# Tuning a nanobody against a hydrogenase chaperone

The starting design is a 123-residue nanobody with no settled place on its target: the prediction cannot say with confidence how the two fit together. That target is a bacterial hydrogenase formation chaperone of the HypC/HybG/HupF family. Every structure and every effect on binding described here is computed, and none is measured.

Target sequence: MCLAIPGELVSIDASGVMPMGVVRFAGVSRTVCLACTPEARVGDYVVVHAGYAMAVVDAAAAQETLALLGQ

Starting nanobody: QVQLQESGGGLVQPGGSLRLSCAASGFTLREYYMSWVRQAPGEGREWVSDISSKHGFTFYADSVKGRFTIARDNVKNTLYLLMDSLKSDDTAVYYCARDGGKDTSGGDAYDHWGQGTQVTVSS

Backbone model:
Amino acid sequence: MCLAIPGELVSIDASGVMPMGVVRFAGVSRTVCLACTPEARVGDYVVVHAGYAMAVVDAAAAQETLALLGQ
Amino acid sequence: QVQLQESGGGLVQPGGSLRLSCAASGFTLREYYMSWVRQAPGEGREWVSDISSKHGFTFYADSVKGRFTIARDNVKNTLYLLMDSLKSDDTAVYYCARDGGKDTSGGDAYDHWGQGTQVTVSS
Repeated sequence: MCLAIPGELVSIDASGVMPMGVVRFAGVSRTVCLACTPEARVGDYVVVHAGYAMAVVDAAAAQETLALLGQ
Repeated sequence: QVQLQESGGGLVQPGGSLRLSCAASGFTLREYYMSWVRQAPGEGREWVSDISSKHGFTFYADSVKGRFTIARDNVKNTLYLLMDSLKSDDTAVYYCARDGGKDTSGGDAYDHWGQGTQVTVSS
């Protein structure tokens, strides 16, 4: 089950076999695979599940989610 | 070259307020995820607050939520931490830090740090 909080994609490393990115959440960052979201760019918000970015969400949707979580 | 310079620290009584500033040079502040991190004597570093790149979404540690406000002035290229209702627990060196795009499971993710500014809350 995905964490409800979207995270910001802060870096991409496409040099390896699988495209990888780093996603920033409040106070922490985690490496995720971007194979399911090849359109994701640095600055986009993504929903993460099981080490993968599963969807790119727009800033309005991310802001709404963050506001509901008290962010 | 990338530089971060904090200022605005000082001695304040409990319940008081301070505004910390972090002047950034060598990069455009709004292009990076930026953080305030503090370190109390004899303790590890504690994340305090984040502001996201571009959109400017803000995040706070539970220990400071409702008392501290992170803000960004993109014209002056300066990051701020507005601290209200200060407590003795807030005594620490406060650093601004630029996110380096690294996973934090193996350590901190920041690629640049300021020198820090001391905040001391005492009666």

Residues are numbered sequentially along each chain, without an antibody numbering scheme. Each candidate is made from, and compared with, the best design so far, called the working design.

## 1. Leucine at position 57

Q: What does changing F to L at position 57, in the binder's CDR2 loop, do?

A: Predicted affinity is lower. Leucine keeps the site hydrophobic while giving up the flat aromatic ring, but neither version docks reliably, so contacts cannot explain the drop.

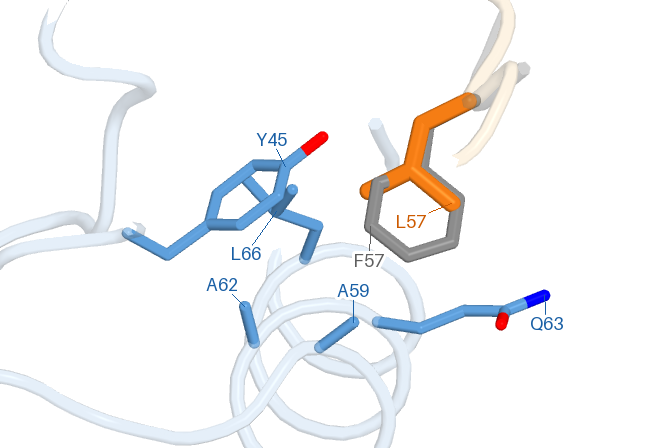
F to L at binder position 57 near target Y45, Q63 and L66, with the old side chain gray, the new one orange and target residues blue. Each close-up shows one of several predicted models, with close polar atoms joined by dashes; a bond that most other predictions lack is treated as absent in the text.

## 2. Tyrosine at 53, glutamate at 99

Q: How does the binder fare with S to Y at position 53 in CDR2 and D to E at position 99 in CDR3?

A: It is expected to be a weaker binder. One change swaps a small side chain for a bulky ring, and the other lengthens an acidic one. Their effects cannot be separated.

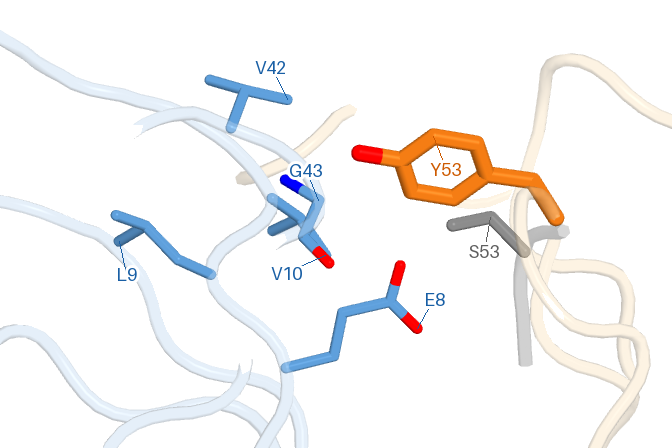
S to Y at binder position 53, with target E8, V10 and G43.

## 3. Serine at position 103

Q: What follows from D to S at position 103 in CDR3?

A: Predicted binding is weaker. The loop trades a negative charge for a small hydroxyl group, though without a dependable pose this cannot be tied to any partner on the target.

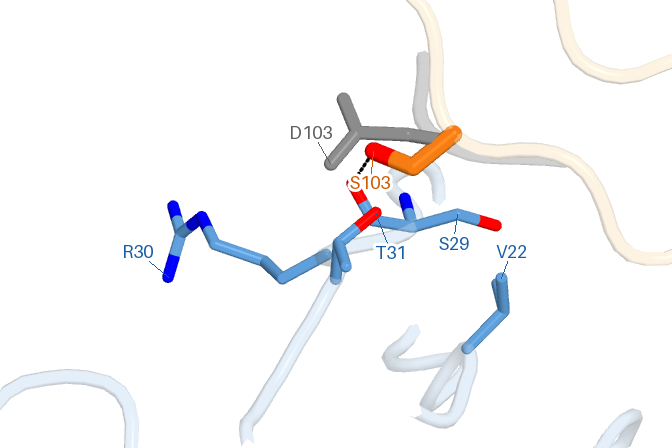
D to S at binder position 103, with target S29, R30 and T31.

## 4. Aspartate at position 33

Q: What about Y to D at position 33 in CDR1?

A: This candidate has lower predicted affinity. A broad aromatic surface gives way to a short, charged group that is costly to bury. That may matter, but the placement is too uncertain to tell.

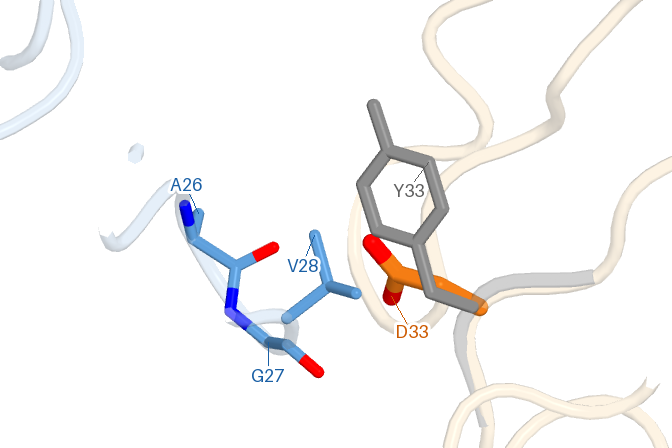
Y to D at binder position 33, with the old binder laid onto the new pose near target A26, G27 and V28.

## 5. Arginine at 101, leucine at 110

Q: How do G to R at position 101 and Y to L at position 110, both in CDR3, work out?

A: Together they weaken predicted binding. The loop exchanges a flexible glycine for a long, positive side chain and also loses a ring. No trustworthy pose emerges to show which matters.

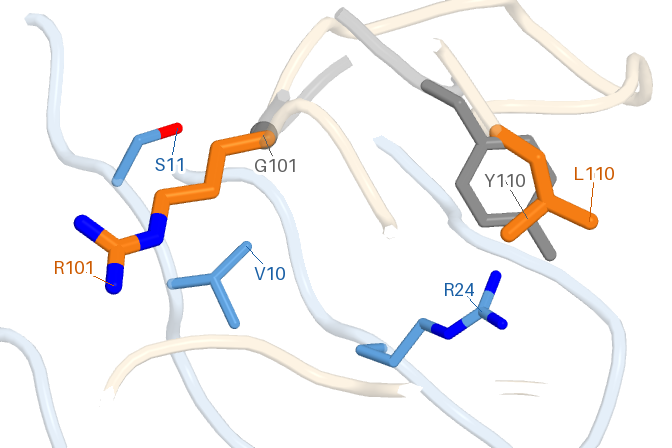
G to R at binder position 101 and Y to L at 110, with target V10, S11 and R24.

## 6. Threonine at 57, leucine at 101

Q: What happens with F to T at position 57 and G to L at position 101?

A: Predicted affinity falls, and the starting sequence remains the working design. CDR2 loses hydrophobic bulk while CDR3 gains some, but the binder's position is still unresolved, and so is the cause.

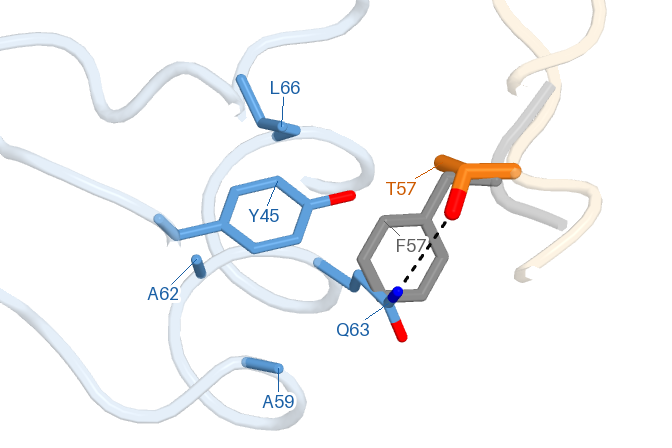
F to T at binder position 57, with target Y45, Q63 and L66.

## 7. Serine at position 104

Q: What comes of T to S at position 104 in CDR3?

A: Predicted binding is stronger, and this becomes the working design. The nanobody now adopts a well-defined pose. Its S104 pairs backbone to backbone with target S29, on a strand, and further hydrogen bonds link the side chains and backbones of these residues. S104 also hydrogen-bonds to target R30.

Serine is threonine without a methyl group. A plausible reading is that the slimmer side chain lets the loop lie against the strand while keeping a hydroxyl for bonding.

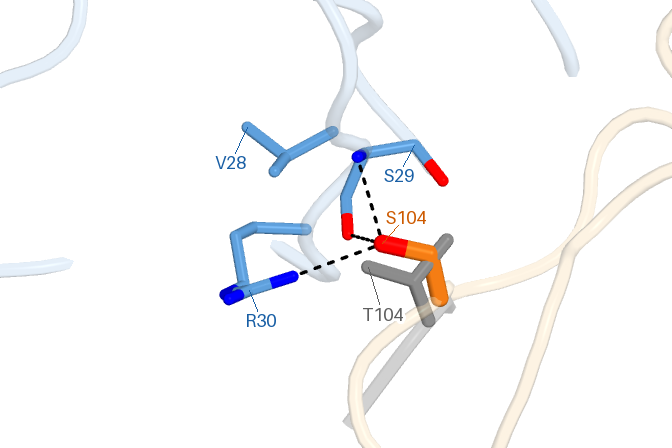
T to S at binder position 104, with target V28, S29 and R30.

## 8. Threonine at position 103

Q: Next door, what is the effect of D to T at position 103?

A: Predicted affinity is much lower. In the working design, binder D103 rests against target R30 and hydrogen-bonds to both the backbone and side chain of target T31. With threonine, the pose becomes uncertain. This arrangement seems to rely on aspartate, whose negative charge suits a neighboring arginine and whose oxygens readily accept hydrogen bonds.

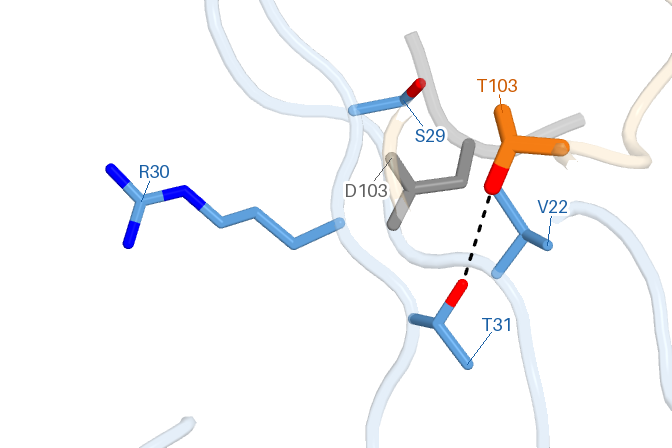
D to T at binder position 103, with target S29, R30 and T31.

## 9. Glutamate at 33, histidine at 57

Q: How does the binder respond to Y to E at position 33 plus F to H at position 57?

A: It is expected to be a far weaker binder. Binder Y33 lies against target E8 and R24, while binder F57 meets target Y45, A59 and Q63. After the changes, no reliable docking remains. Glutamate could be repelled by target E8, and histidine offers a smaller, more polar ring, so either or both may be responsible.

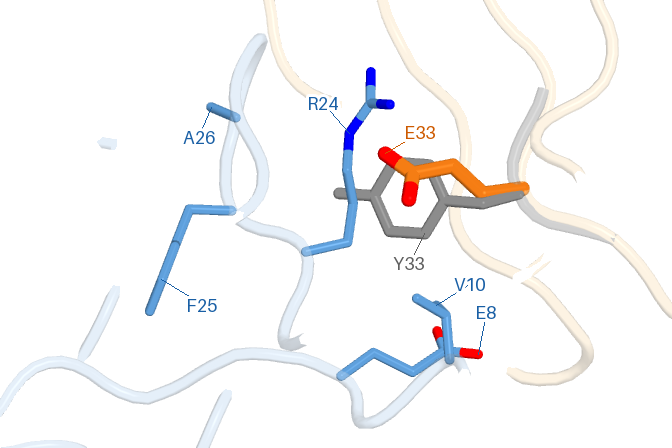
Y to E at binder position 33, with the candidate laid onto the earlier pose near target E8, V10 and R24.

## 10. Asparagine at 33, tyrosine at 57

Q: And Y to N at position 33 with F to Y at position 57?

A: Predicted binding is much weaker. The same packing sites are altered, and the defined pose disappears. Asparagine is neutral, so charge repulsion cannot account for this result. Every candidate that removes binder Y33 has fared worse, suggesting that its ring matters, although the added hydroxyl at 57 could also contribute.

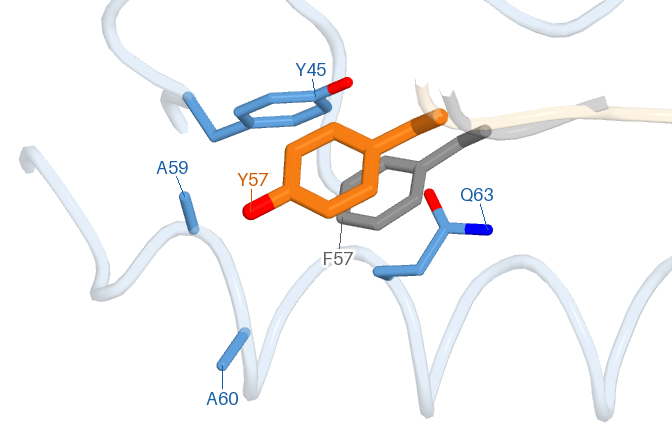
F to Y at binder position 57, with target Y45, A59 and Q63.

## 11. Valine at 55, proline at 99

Q: What do H to V at position 55 in CDR2 and D to P at position 99 in CDR3 do together?

A: Predicted affinity is higher, and both changes are carried forward. Binder H55 touched target A59, whereas V55 sits against Q63 on the target's helix. Binder D99 formed a salt bridge with target R24, and P99 packs against that arginine instead.

The whole pose shifts. Binder Y33 gains contact with target V10, and binder Y110 with target R24. Binder F57 leaves target A59, and hydrogen bonds from binder K65 to target G70 and from binder K102 to target S29 are lost. The new packing, perhaps helped by proline stiffening the loop, appears to outweigh these losses, but neither change can be credited alone.

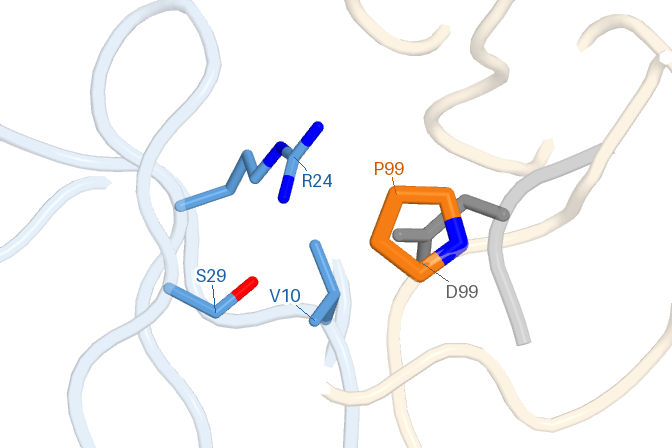
D to P at binder position 99, with target V10, R24 and S29.

## 12. Glutamine at position 103

Q: Where does D to Q at position 103 leave the design?

A: Predicted affinity is about the same, so D103 stays. In the shifted pose, the aspartate only grazes target T31, which may explain why it is now replaceable. Glutamine reaches the backbone of target S29 with a hydrogen bond, but brings no clear gain, perhaps because that bond merely replaces one to water.

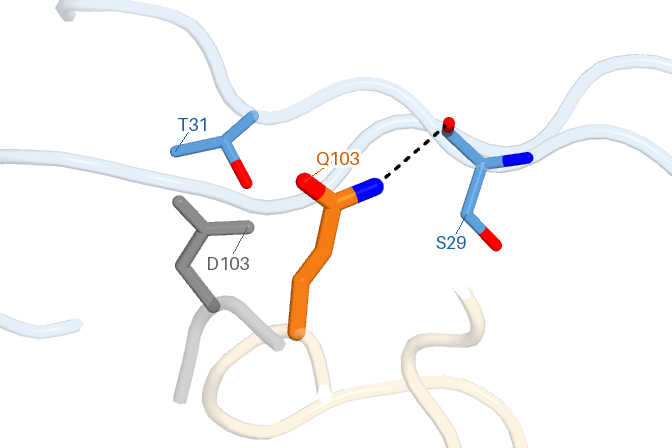
D to Q at binder position 103, with target S29 and T31.

## 13. Leucine at position 57, revisited

Q: What does F to L at position 57 do in the current working design?

A: The result is expected to be a stronger binder, and the change is kept. Binder F57 leans on target L66, while L57 holds that contact and adds target Q63. A branched side chain may fit this helical surface better than a rigid ring. The same change was unfavorable in the starting design, so its value evidently depends on the surrounding sequence and pose.

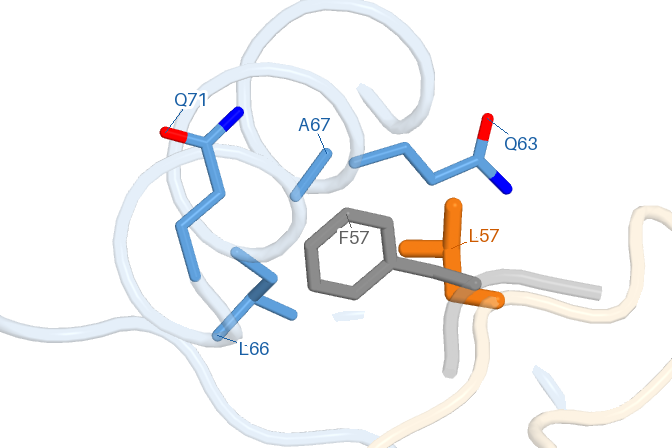
F to L at binder position 57, with target Q63, L66 and A67.

## 14. Lysine at position 53

Q: How does S to K at position 53 in CDR2 turn out?

A: Predicted affinity drops sharply. Binder S53 hydrogen-bonds to target E8 through both its backbone and its hydroxyl, and with lysine the binder can no longer be placed reliably. Although lysine complements glutamate in charge, it is probably too long for this close arrangement. The earlier candidate with tyrosine here is consistent with that, though it carried a second change.

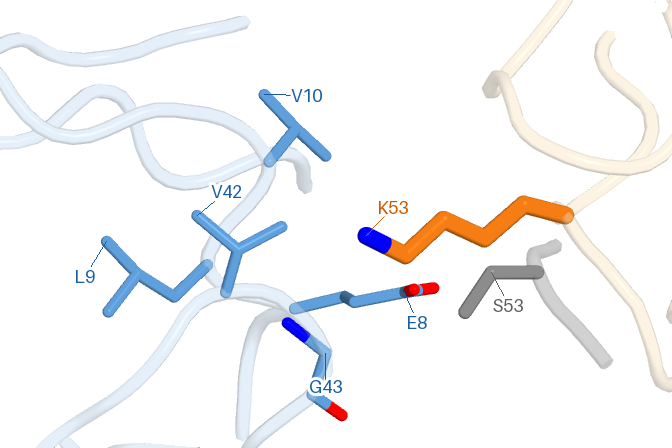
S to K at binder position 53, with target E8, V10 and G43.

## 15. Glutamate at position 103

Q: What is the result of D to E at position 103?

A: Predicted binding is essentially unchanged, and the working design stands. Glutamate keeps the charge and adds reach, yet like aspartate it only brushes target T31. Position 103 appears peripheral in this pose.

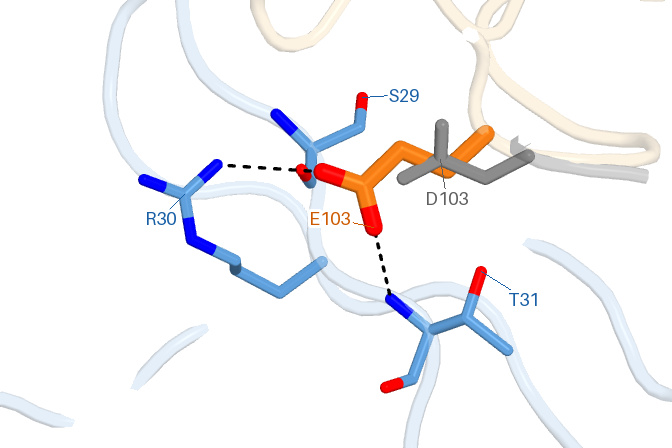
D to E at binder position 103, with target S29, R30 and T31.

## 16. Histidine at position 59

Q: What does F to H at position 59 in CDR2 bring?

A: Predicted binding is far weaker, so F59 stays. The binder's phenylalanine spans target A26, in a loop, and target L66 and G70, on the helix. Histidine retains only the contact with A26. Its smaller, more polar ring seems unable to bridge this nonpolar patch.

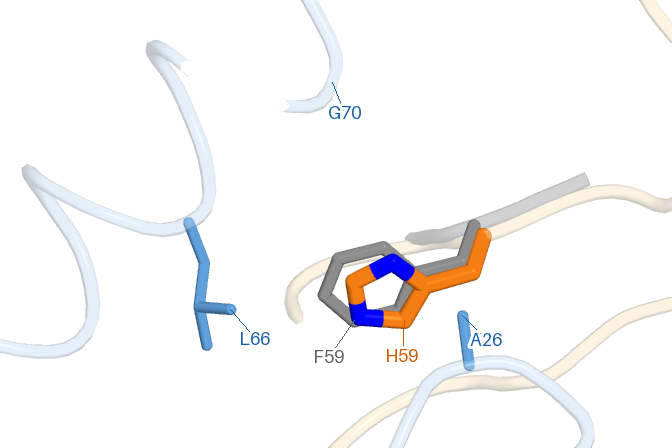
F to H at binder position 59, with target A26, L66 and G70.

## 17. Isoleucine at position 54

Q: How does the design fare with K to I at position 54 in CDR2?

A: Predicted affinity stays about level, and the change is not adopted. Neither side chain makes lasting contact with the target, which probably explains why exchanging a charge for a hydrophobic group matters so little.

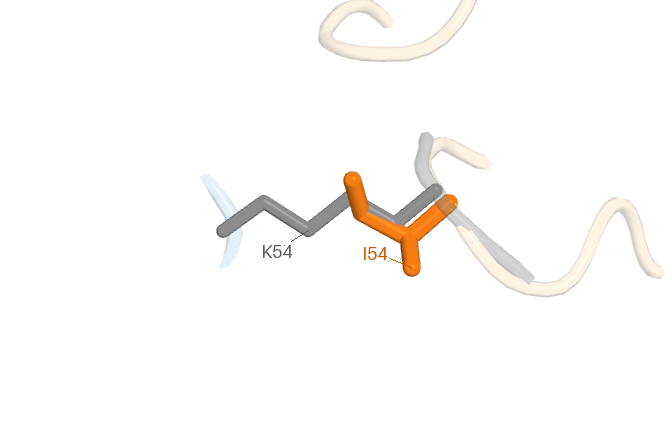
K to I at binder position 54, with no target residue near enough to be drawn.

## The final design

The best design is candidate 13, whose predicted affinity is far higher than that of the start. It carries H to V at position 55, F to L at position 57, D to P at position 99 and T to S at position 104, and its interface is predicted with confidence.

Final nanobody: QVQLQESGGGLVQPGGSLRLSCAASGFTLREYYMSWVRQAPGEGREWVSDISSKVGLTFYADSVKGRFTIARDNVKNTLYLLMDSLKSDDTAVYYCARPGGKDSSGGDAYDHWGQGTQVTVSS

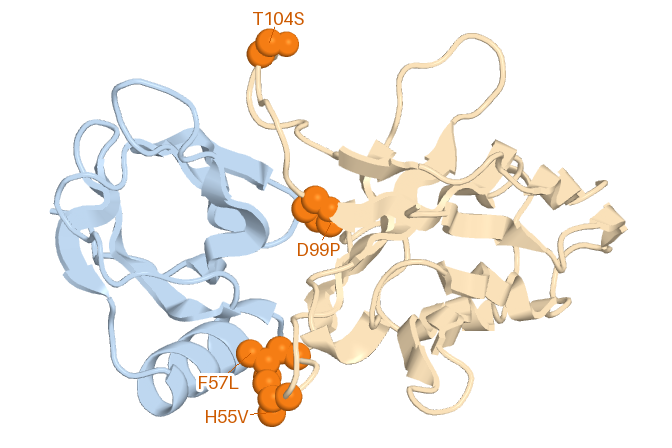
The final complex, with the target pale blue, the binder pale orange and side chains that differ from the start as orange spheres.

## What this target wants from a binder

The predictions favor a binder that surrounds target R24. Binder Y33, P99 and Y110 pack against it, S35 and Y110 offer hydrogen bonds, and D50 supplies a salt bridge. Nearby, the small hydroxyl side chain of binder S53 suits target E8, while the Y33 ring covers target E8 and V10. Binder G101 and A109 extend the interface to target S11 and V22, respectively.

Along the target's helix, the predictions favor hydrophobic side chains: branched ones at binder positions 55 and 57 against target Q63 and L66, and phenylalanine at 59 to bridge helix and loop. Framework residue W47 also covers that loop, at target A26 and G27.

They argue against a long or bulky residue at binder position 53, a polar ring at 59 and, less cleanly, replacing Y33 with a smaller polar or acidic residue. Positions 54 and 103 tolerate the changes tried after the pose shifts. Serine at 104 first brings a defined pose, yet is not among the main final contacts, so each side chain is best judged in the pose the binder currently adopts.